# Side-chain recognition between a minibinder and a response regulator

The target was a response regulator transcription factor from Deinococci, possibly a single domain of it.

Target sequence: MAKKILIADDHALFRIGIRYALNAKKFNVVAEAATGYEAINLALLEQPDLAILDIKMPELDGIAACKEILKYSPNTLIIMLTTFEEPAILLAAKKAGAKACLSKETEIDVLVKKLEDILKYPNYSWFPNIEVPELTNRESQVLKLLVDGLSNKEIAKELSLSPETVKDYLQNIYQKLGVSDRHAASKKSRELGLLMFA

Starting minibinder sequence: MRVSLEHLKNGNWLYDFYDEETGKYTPIELTAEEQAVYMAAVEEINAAKAAGDKARIIQIIYRSSKSEGIRRVFSLIADRFLN

Backbone model:
């Protein structure tokens, strides 16, 4: 029996190409969506075997959609298909319950083979080893404001802290990121994909 | 049969059913209120189907089909829930 697939991606031509290729390979694309909310609704309806989700979609991103789909269709194997490969993004996808995260640049024959492998071995870890520094909630708040360009005094005002307390948070952040100043912290945060969806 | 779904700017939800045998599209537009009722009904139907309770499935479809939009959707797909 052909495996039922939901595809969610906001690029219509990409969806058309993937649908054609998958249907030619004994898959059955039964549903298409352009947003995370549309994907959730169609997954509830179709109860697919596989869902292929882009991470960045309008209204609700693919990681948030993945979490919700698994509540309503827990047997669906979810594969993220995306241009985003930063470690924090991969970790978020893994924690949301996705089985794999693949590049949108993956050739179709390679994609089909990977989908077959995931179906055959759904309990394997299909993610690479992912190392991301763990920041506390407060550290993440300070880092976000730093990346947004706020000075220590402006961060202190926004969070109702003293500038000296903000400086102490920043030193902890620098240590966790392995950097020595705010420019390097901002650059490292972007490289790791921290705060990409904040 | 294949379905696509679009959340429209006016808040409505457009289900576009494509029948590959006939090549025909059947668009059905649900209001936000109809969408909420429909999704709750589908969730209940999935649970009743897992329990093998066909009588319950029929009751849910009948109760939910008082809306014209939902009635039209179920007229296309009810058989998949009843096998």
């Amino acid at each position: 029996m052909a495996k039922k697939i939901l595809i969610a991606d906001d690029h219509a031509l990409f969806r058309i190409g993937i649908r054609y290729a998958l249907n030619a390979k004994k898959f059955n694309v039964v549903a298409e969506a352009a947003t995370g909310y549309e994907a959730i609704n169609l997954a509830l309806l179709e109860q697919p075997d596989l869902a292929i989700l882009d991470i960045k979609m309008p209204e609700l991103d693919g990681i948030a959609a993945c979490k919700e789909i698994l509540k309503y269709s827990p047997n669906t194997l979810i594969i993220m298909l995306t241009t985003f490969e930063e470690p924090a993004i991969l970790l978020a996808a893994k924690k949301a319950g996705a089985k794999a995260c693949l590049s949108k640049e993956t050739e179709i024959d390679v994609l089909v083979k990977k989908l077959e492998d995931i179906l055959k071995y759904p309990n394997y870890s299909w993610f690479p080893n992912i190392e991301v520094p763990e920041l506390t909630n407060r550290e993440s708040q300070v880092l976000k404001l730093l990346v947004d360009g706020l000075s220590n005094k402006e961060i202190a005002k926004e969070l109702s802290l003293s500038p000296e307390t903000v400086k102490d948070y920043l030193q902890n952040i620098y240590q966790k990121l392995g950097v020595s100043d705010r420019h390097a912290a901002s650059k490292k945060s972007r490289e790791l994909g921290l705060l990409m969806f904040a | 049969m294949r379905v696509s779904l679009e959340h429209l700017k006016n808040g409505n939800w457009l289900y576009d059913f494509y029948d590959e045998e006939t090549g025909k599209y059947t668009p059905i537009e649900l209001t936000a209120e109809e969408q909420a009722v429909y999704m709750a009904a589908v969730e209940e139907i999935n649970a009743a189907k897992a329990a093998g309770d066909k009588a319950r499935i029929i009751q849910i479809i009948y109760r939910s089909s008082k809306s014209e939009g939902i009635r039209r959707v179920f007229s296309l797909i009810a058989d998949r829930f009843l096998n």

All structures and binding effects described here were inferred by computation, not measured.

## 1. Y38→F

The Y38→F variant, altered in the binder's first helix, was predicted to bind more strongly. Tyrosine had only grazed target L45, whereas phenylalanine packed against it. Losing the hydroxyl probably suited the ring to this nonpolar neighbor. Binder R2 also gained packing with target E32, and the variant became the working design.

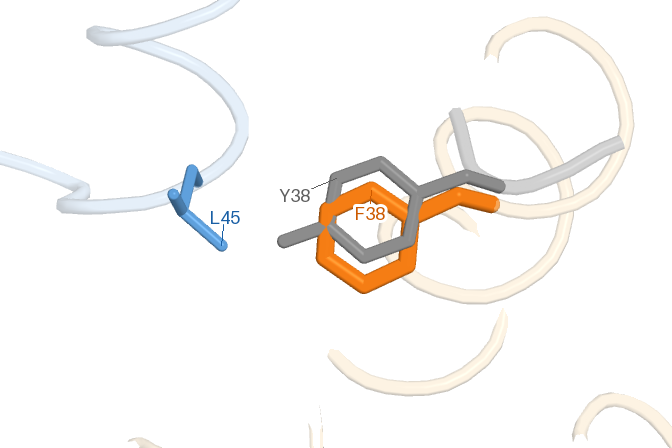
Y38→F beside target L45, with the old side chain gray, the new one orange and the target residue blue. Only one of the repeated predictions is pictured each time, with dashes for its possible hydrogen bonds; some don't hold up in repeat predictions, and the text doesn't count them.

## 2. F38→L

The F38→L mutation, at the same position, was classed as affinity-neutral in the prediction. The smaller leucine lost steady contact with target L45, so that packing alone could not explain phenylalanine's advantage over tyrosine. Nonpolar character may have mattered more. The working design kept F38.

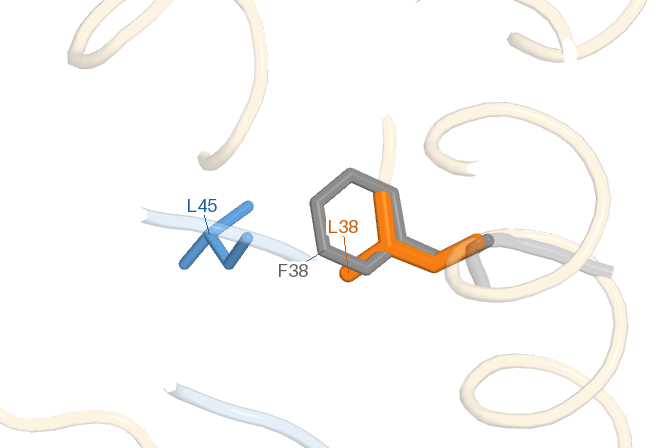
F38→L beside target L45.

## 3. L5→W

With L5→W in the binder's first strand, modelled affinity appeared far lower than that of the working design. Leucine had packed against target E38 and L42 while its backbone hydrogen-bonded to that of target E32. The variant could not be placed reliably on the target, suggesting that the bulky indole did not fit beside the paired strands. L5 stayed.

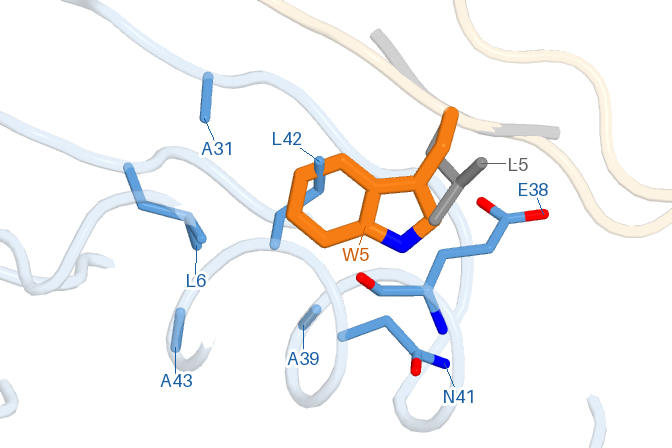
L5→W laid onto the earlier design's pose, with target L6, A31, E38, A39, N41, L42 and A43.

## 4. S75→A

S75→A, in the binder's third helix, was a predicted improvement in binding. Neither residue touched the target consistently, so the contacts offered no explanation. Alanine favors helices more than serine does and may have steadied the fold. The mutation was carried forward.

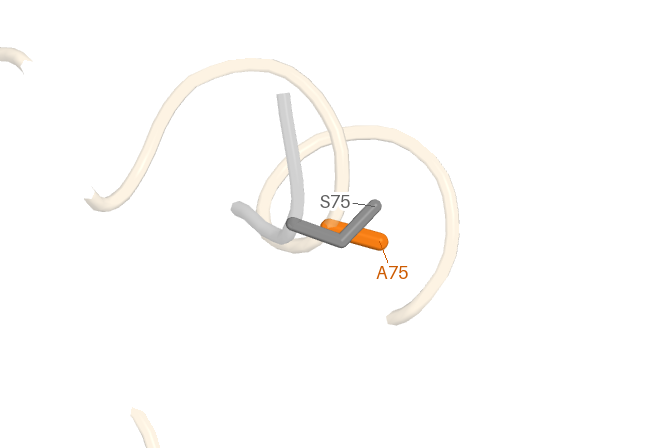
S75→A, with no target residue near enough to draw.

## 5. E43→K

The E43→K variant, a charge reversal in the first helix, was computed to bind the target better. Lysine lay against target L44 and Y72, just as glutamate had. With these partners unchanged, the gain may have come from a positive charge better suited to a target face rich in glutamates. K43 joined the working design.

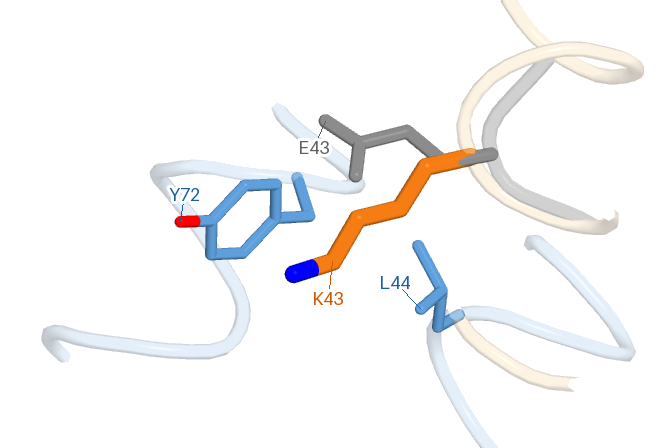
E43→K beside target L44 and Y72.

## 6. F38→R

Next to the working design, the first-helix variant F38→R was predicted to bind far worse. Phenylalanine had rested on target L45, but with arginine no dependable arrangement of the complex emerged. Since leucine had been tolerated, the likely problem was a charged group in a nonpolar setting, rather than loss of the ring. F38 was retained.

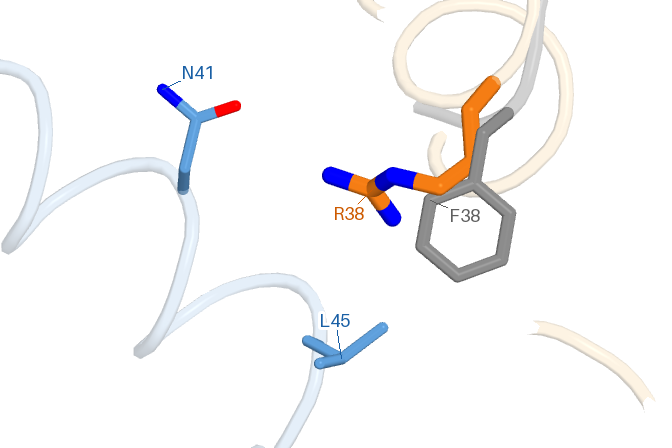
F38→R with target N41 and L45.

## 7. K24→E

The K24→E variant, changed in the third strand, was expected to bind about as strongly as the working design. Neither side chain engaged the target steadily, which probably explained why the sign of the charge mattered little here. The mutation was not adopted.

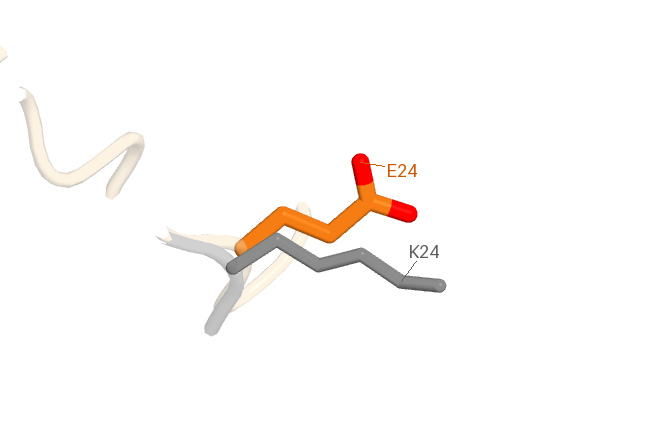
K24→E, with no target residue within drawing range.

## 8. Q35→R

The prediction classed Q35→R, in the first helix, as strongly affinity-reducing. Both glutamine and arginine hydrogen-bonded to target N41, so the contacts did not account for the loss. Arginine's extra length or charge may have been hard to accommodate even with that bond satisfied. Q35 remained.

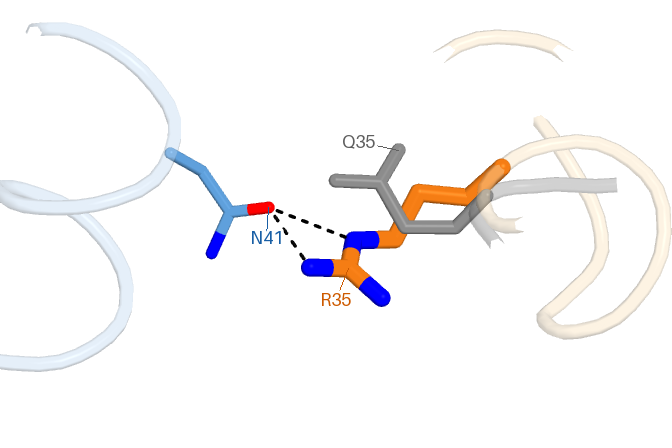
Q35→R beside target N41.

## 9. E33→D

After E33→D in the first helix, computed affinity seemed about the same as that of the working design. Neither acid had a lasting partner on the target, and the shorter side chain preserved the charge. Binder R2 lost its packing against target E32 without evident cost. The working design was unchanged.

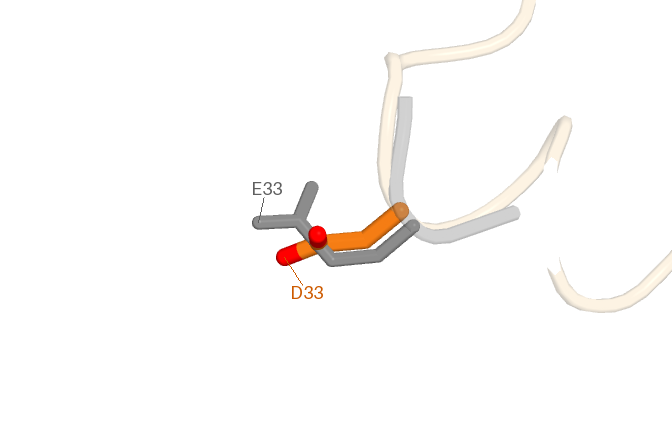
E33→D, with no target residue close enough to show.

## 10. V3→N

V3→N, in the first strand, was a predicted impairment of binding. Asparagine kept the backbone hydrogen bonds to target V30 and E32 but lost valine's packing against target A31, L42 and E46. Binder L5 also stopped packing against target E38. Strand pairing apparently needed support from a nonpolar side chain, for which a polar amide was a poor substitute. V3 was kept.

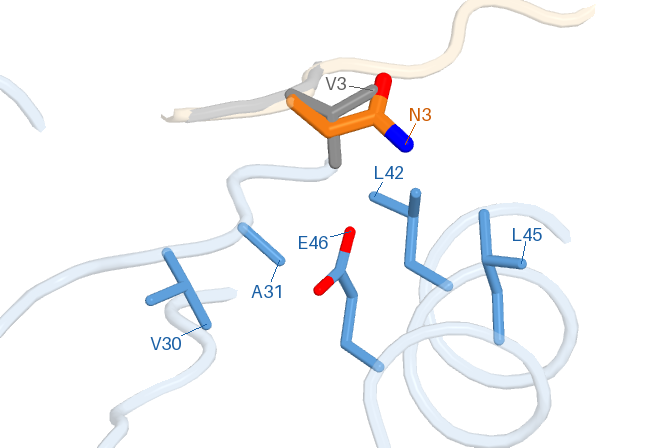
V3→N among target V30, A31, L42, L45 and E46.

## 11. Y62→N

The Y62→N variant, altered in the second helix, bound the target better in the model. Neither the aromatic ring nor the small amide made a persistent target contact, leaving the gain unexplained, although an indirect effect on the binder's fold was possible. N62 entered the working design.

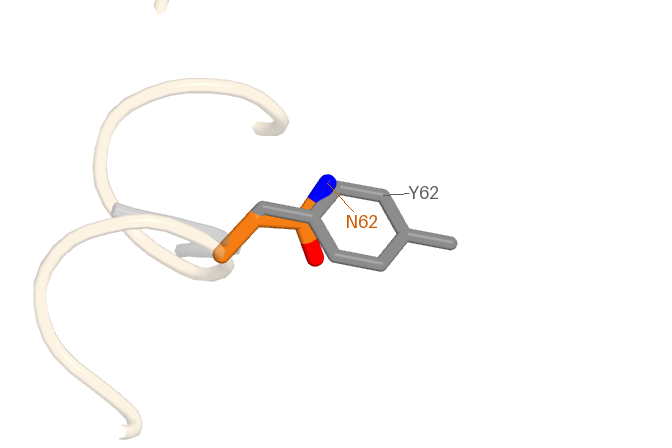
Y62→N, with no target residue near enough to appear.

## 12. L5→I

Compared with the working design, the first-strand variant L5→I was predicted to bind worse. Isoleucine still packed against target E38 and L42, but lost the contact with target N41 and the backbone hydrogen bond to target E32. Binder W13 picked up packing with target N41 without making up the difference. Branching nearer the backbone may have disturbed the strand pairing, which, together with the tryptophan result, suggested a site selective for shape. Leucine stayed.

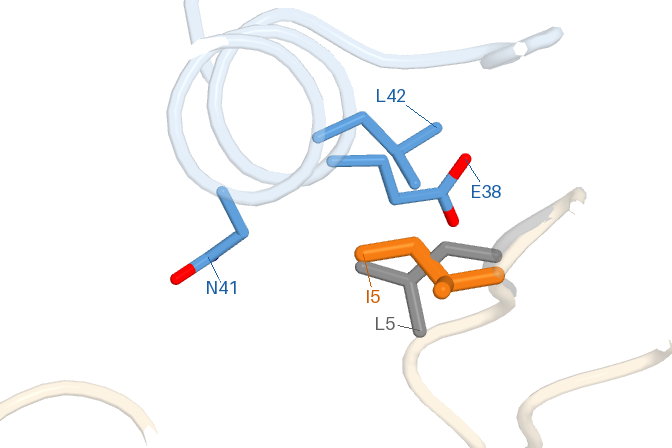
L5→I with target E38, N41 and L42.

## 13. R2→D

The R2→D variant, a charge reversal in the first strand, was expected to bind much less strongly. Arginine had formed a salt bridge with target E32 and lain along target R19, V29, V30 and E32, despite the like charge of R19. Aspartate formed a salt bridge with target R19 instead but packed only against V30, and binder S4 lost its contact with target E32. Arginine's reach and its own salt bridge apparently outweighed the nearby repulsion. R2 was retained.

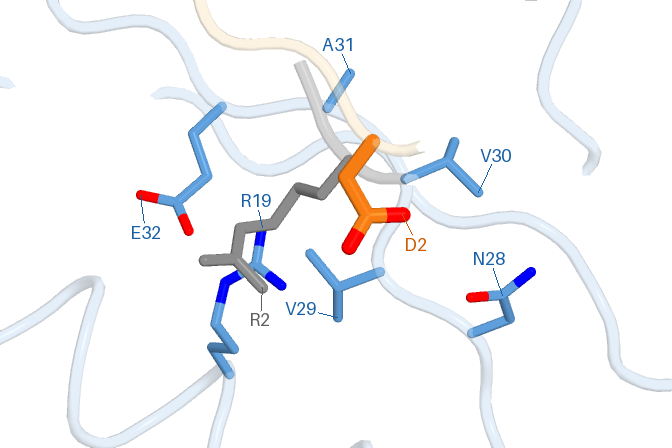
R2→D with target R19, N28, V29, V30, A31 and E32.

## 14. K49→H

K49→H, in the first helix, was classed as neutral for predicted affinity. Neither lysine nor histidine held a contact with the target, consistent with a position outside the interface. The mutation was set aside.

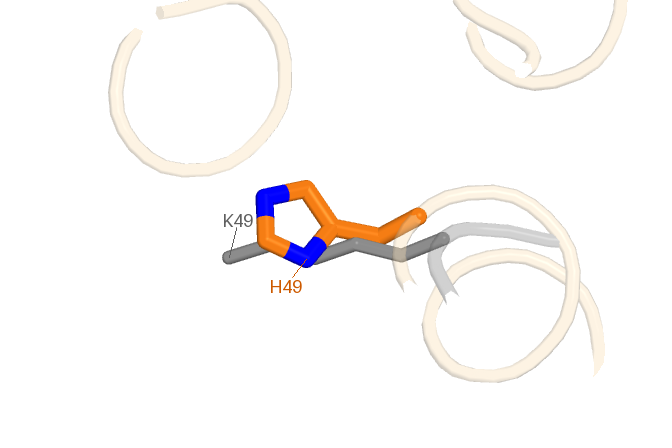
K49→H, with no target residue close enough to draw.

## 15. I77→T

With I77→T in the third helix, modelled affinity appeared roughly equal to that of the working design. Threonine, like isoleucine, packed against target L45, and binder F81 now did so too. Threonine's methyl group and the added aromatic contact may have preserved enough nonpolar cover. I77 remained.

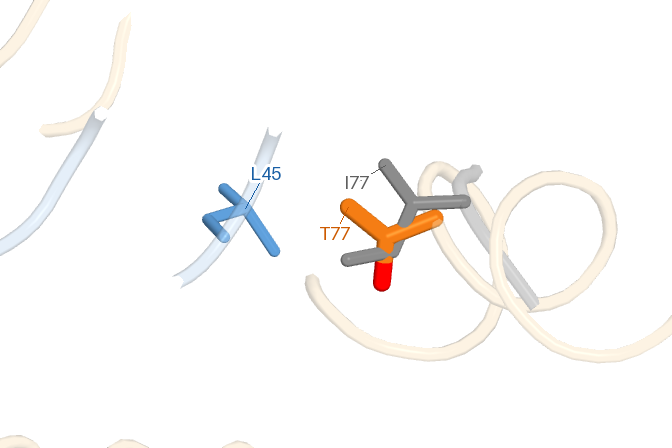
I77→T beside target L45.

## 16. S4→H

S4→H, in the first strand, made no appreciable difference to predicted binding. Histidine lay against target E32 as serine had. Binder H7 gained packing with target E38, while binder V3 lost packing with target E46 and binder L5 with target N41. These shifts may have offset one another. S4 was kept.

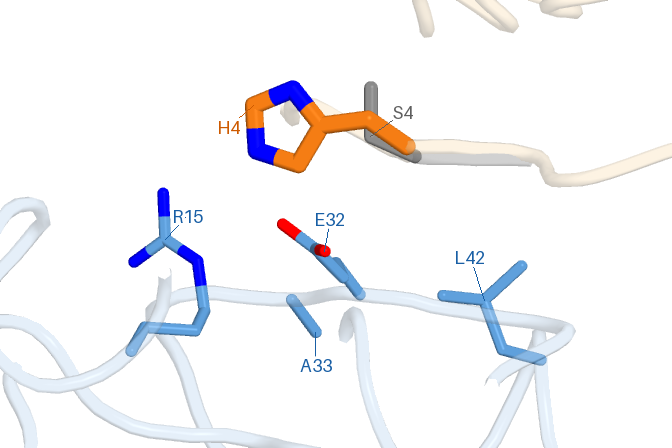
S4→H with target R15, E32, A33 and L42.

## The final design and the target's preferences

The best design overall was variant 11, which combined Y38→F, S75→A, E43→K and Y62→N. It was predicted to bind far better than the starting design, and its interface was modelled with confidence.

Final sequence: MRVSLEHLKNGNWLYDFYDEETGKYTPIELTAEEQAVFMAAVKEINAAKAAGDKARIIQIINRSSKSEGIRRVFALIADRFLN

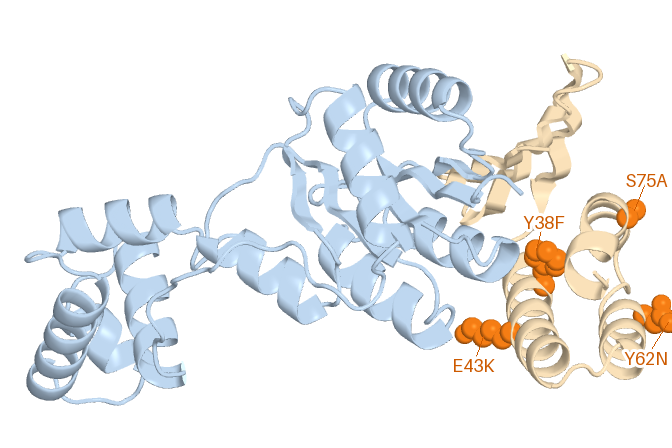
The whole final complex, with the target pale blue, the binder pale orange and the side chains that differ from the start as orange spheres.

The predictions favored a first strand paired with the backbone of target V30 and E32 and supported by well-fitted side chains. Binder position 2 suited a long, positive arginine reaching target E32, position 3 a nonpolar valine against target A31 and L42, and position 5 a leucine against target E38, N41 and L42. Aspartate at 2, asparagine at 3, and tryptophan or isoleucine at 5 were disfavored.

Alongside the strand, binder F38, M39, V42, K43 and I77 covered target L44 and L45. Binder H7, N46 and R80 supplied polar contacts, though their importance was untested. The predictions favored phenylalanine or leucine at binder position 38 and lysine over glutamate at 43, and, away from direct contact, alanine at 75 and asparagine at 62. They gave no general license to add positive charge to the first helix: arginine was a residue to avoid at both 35 and 38.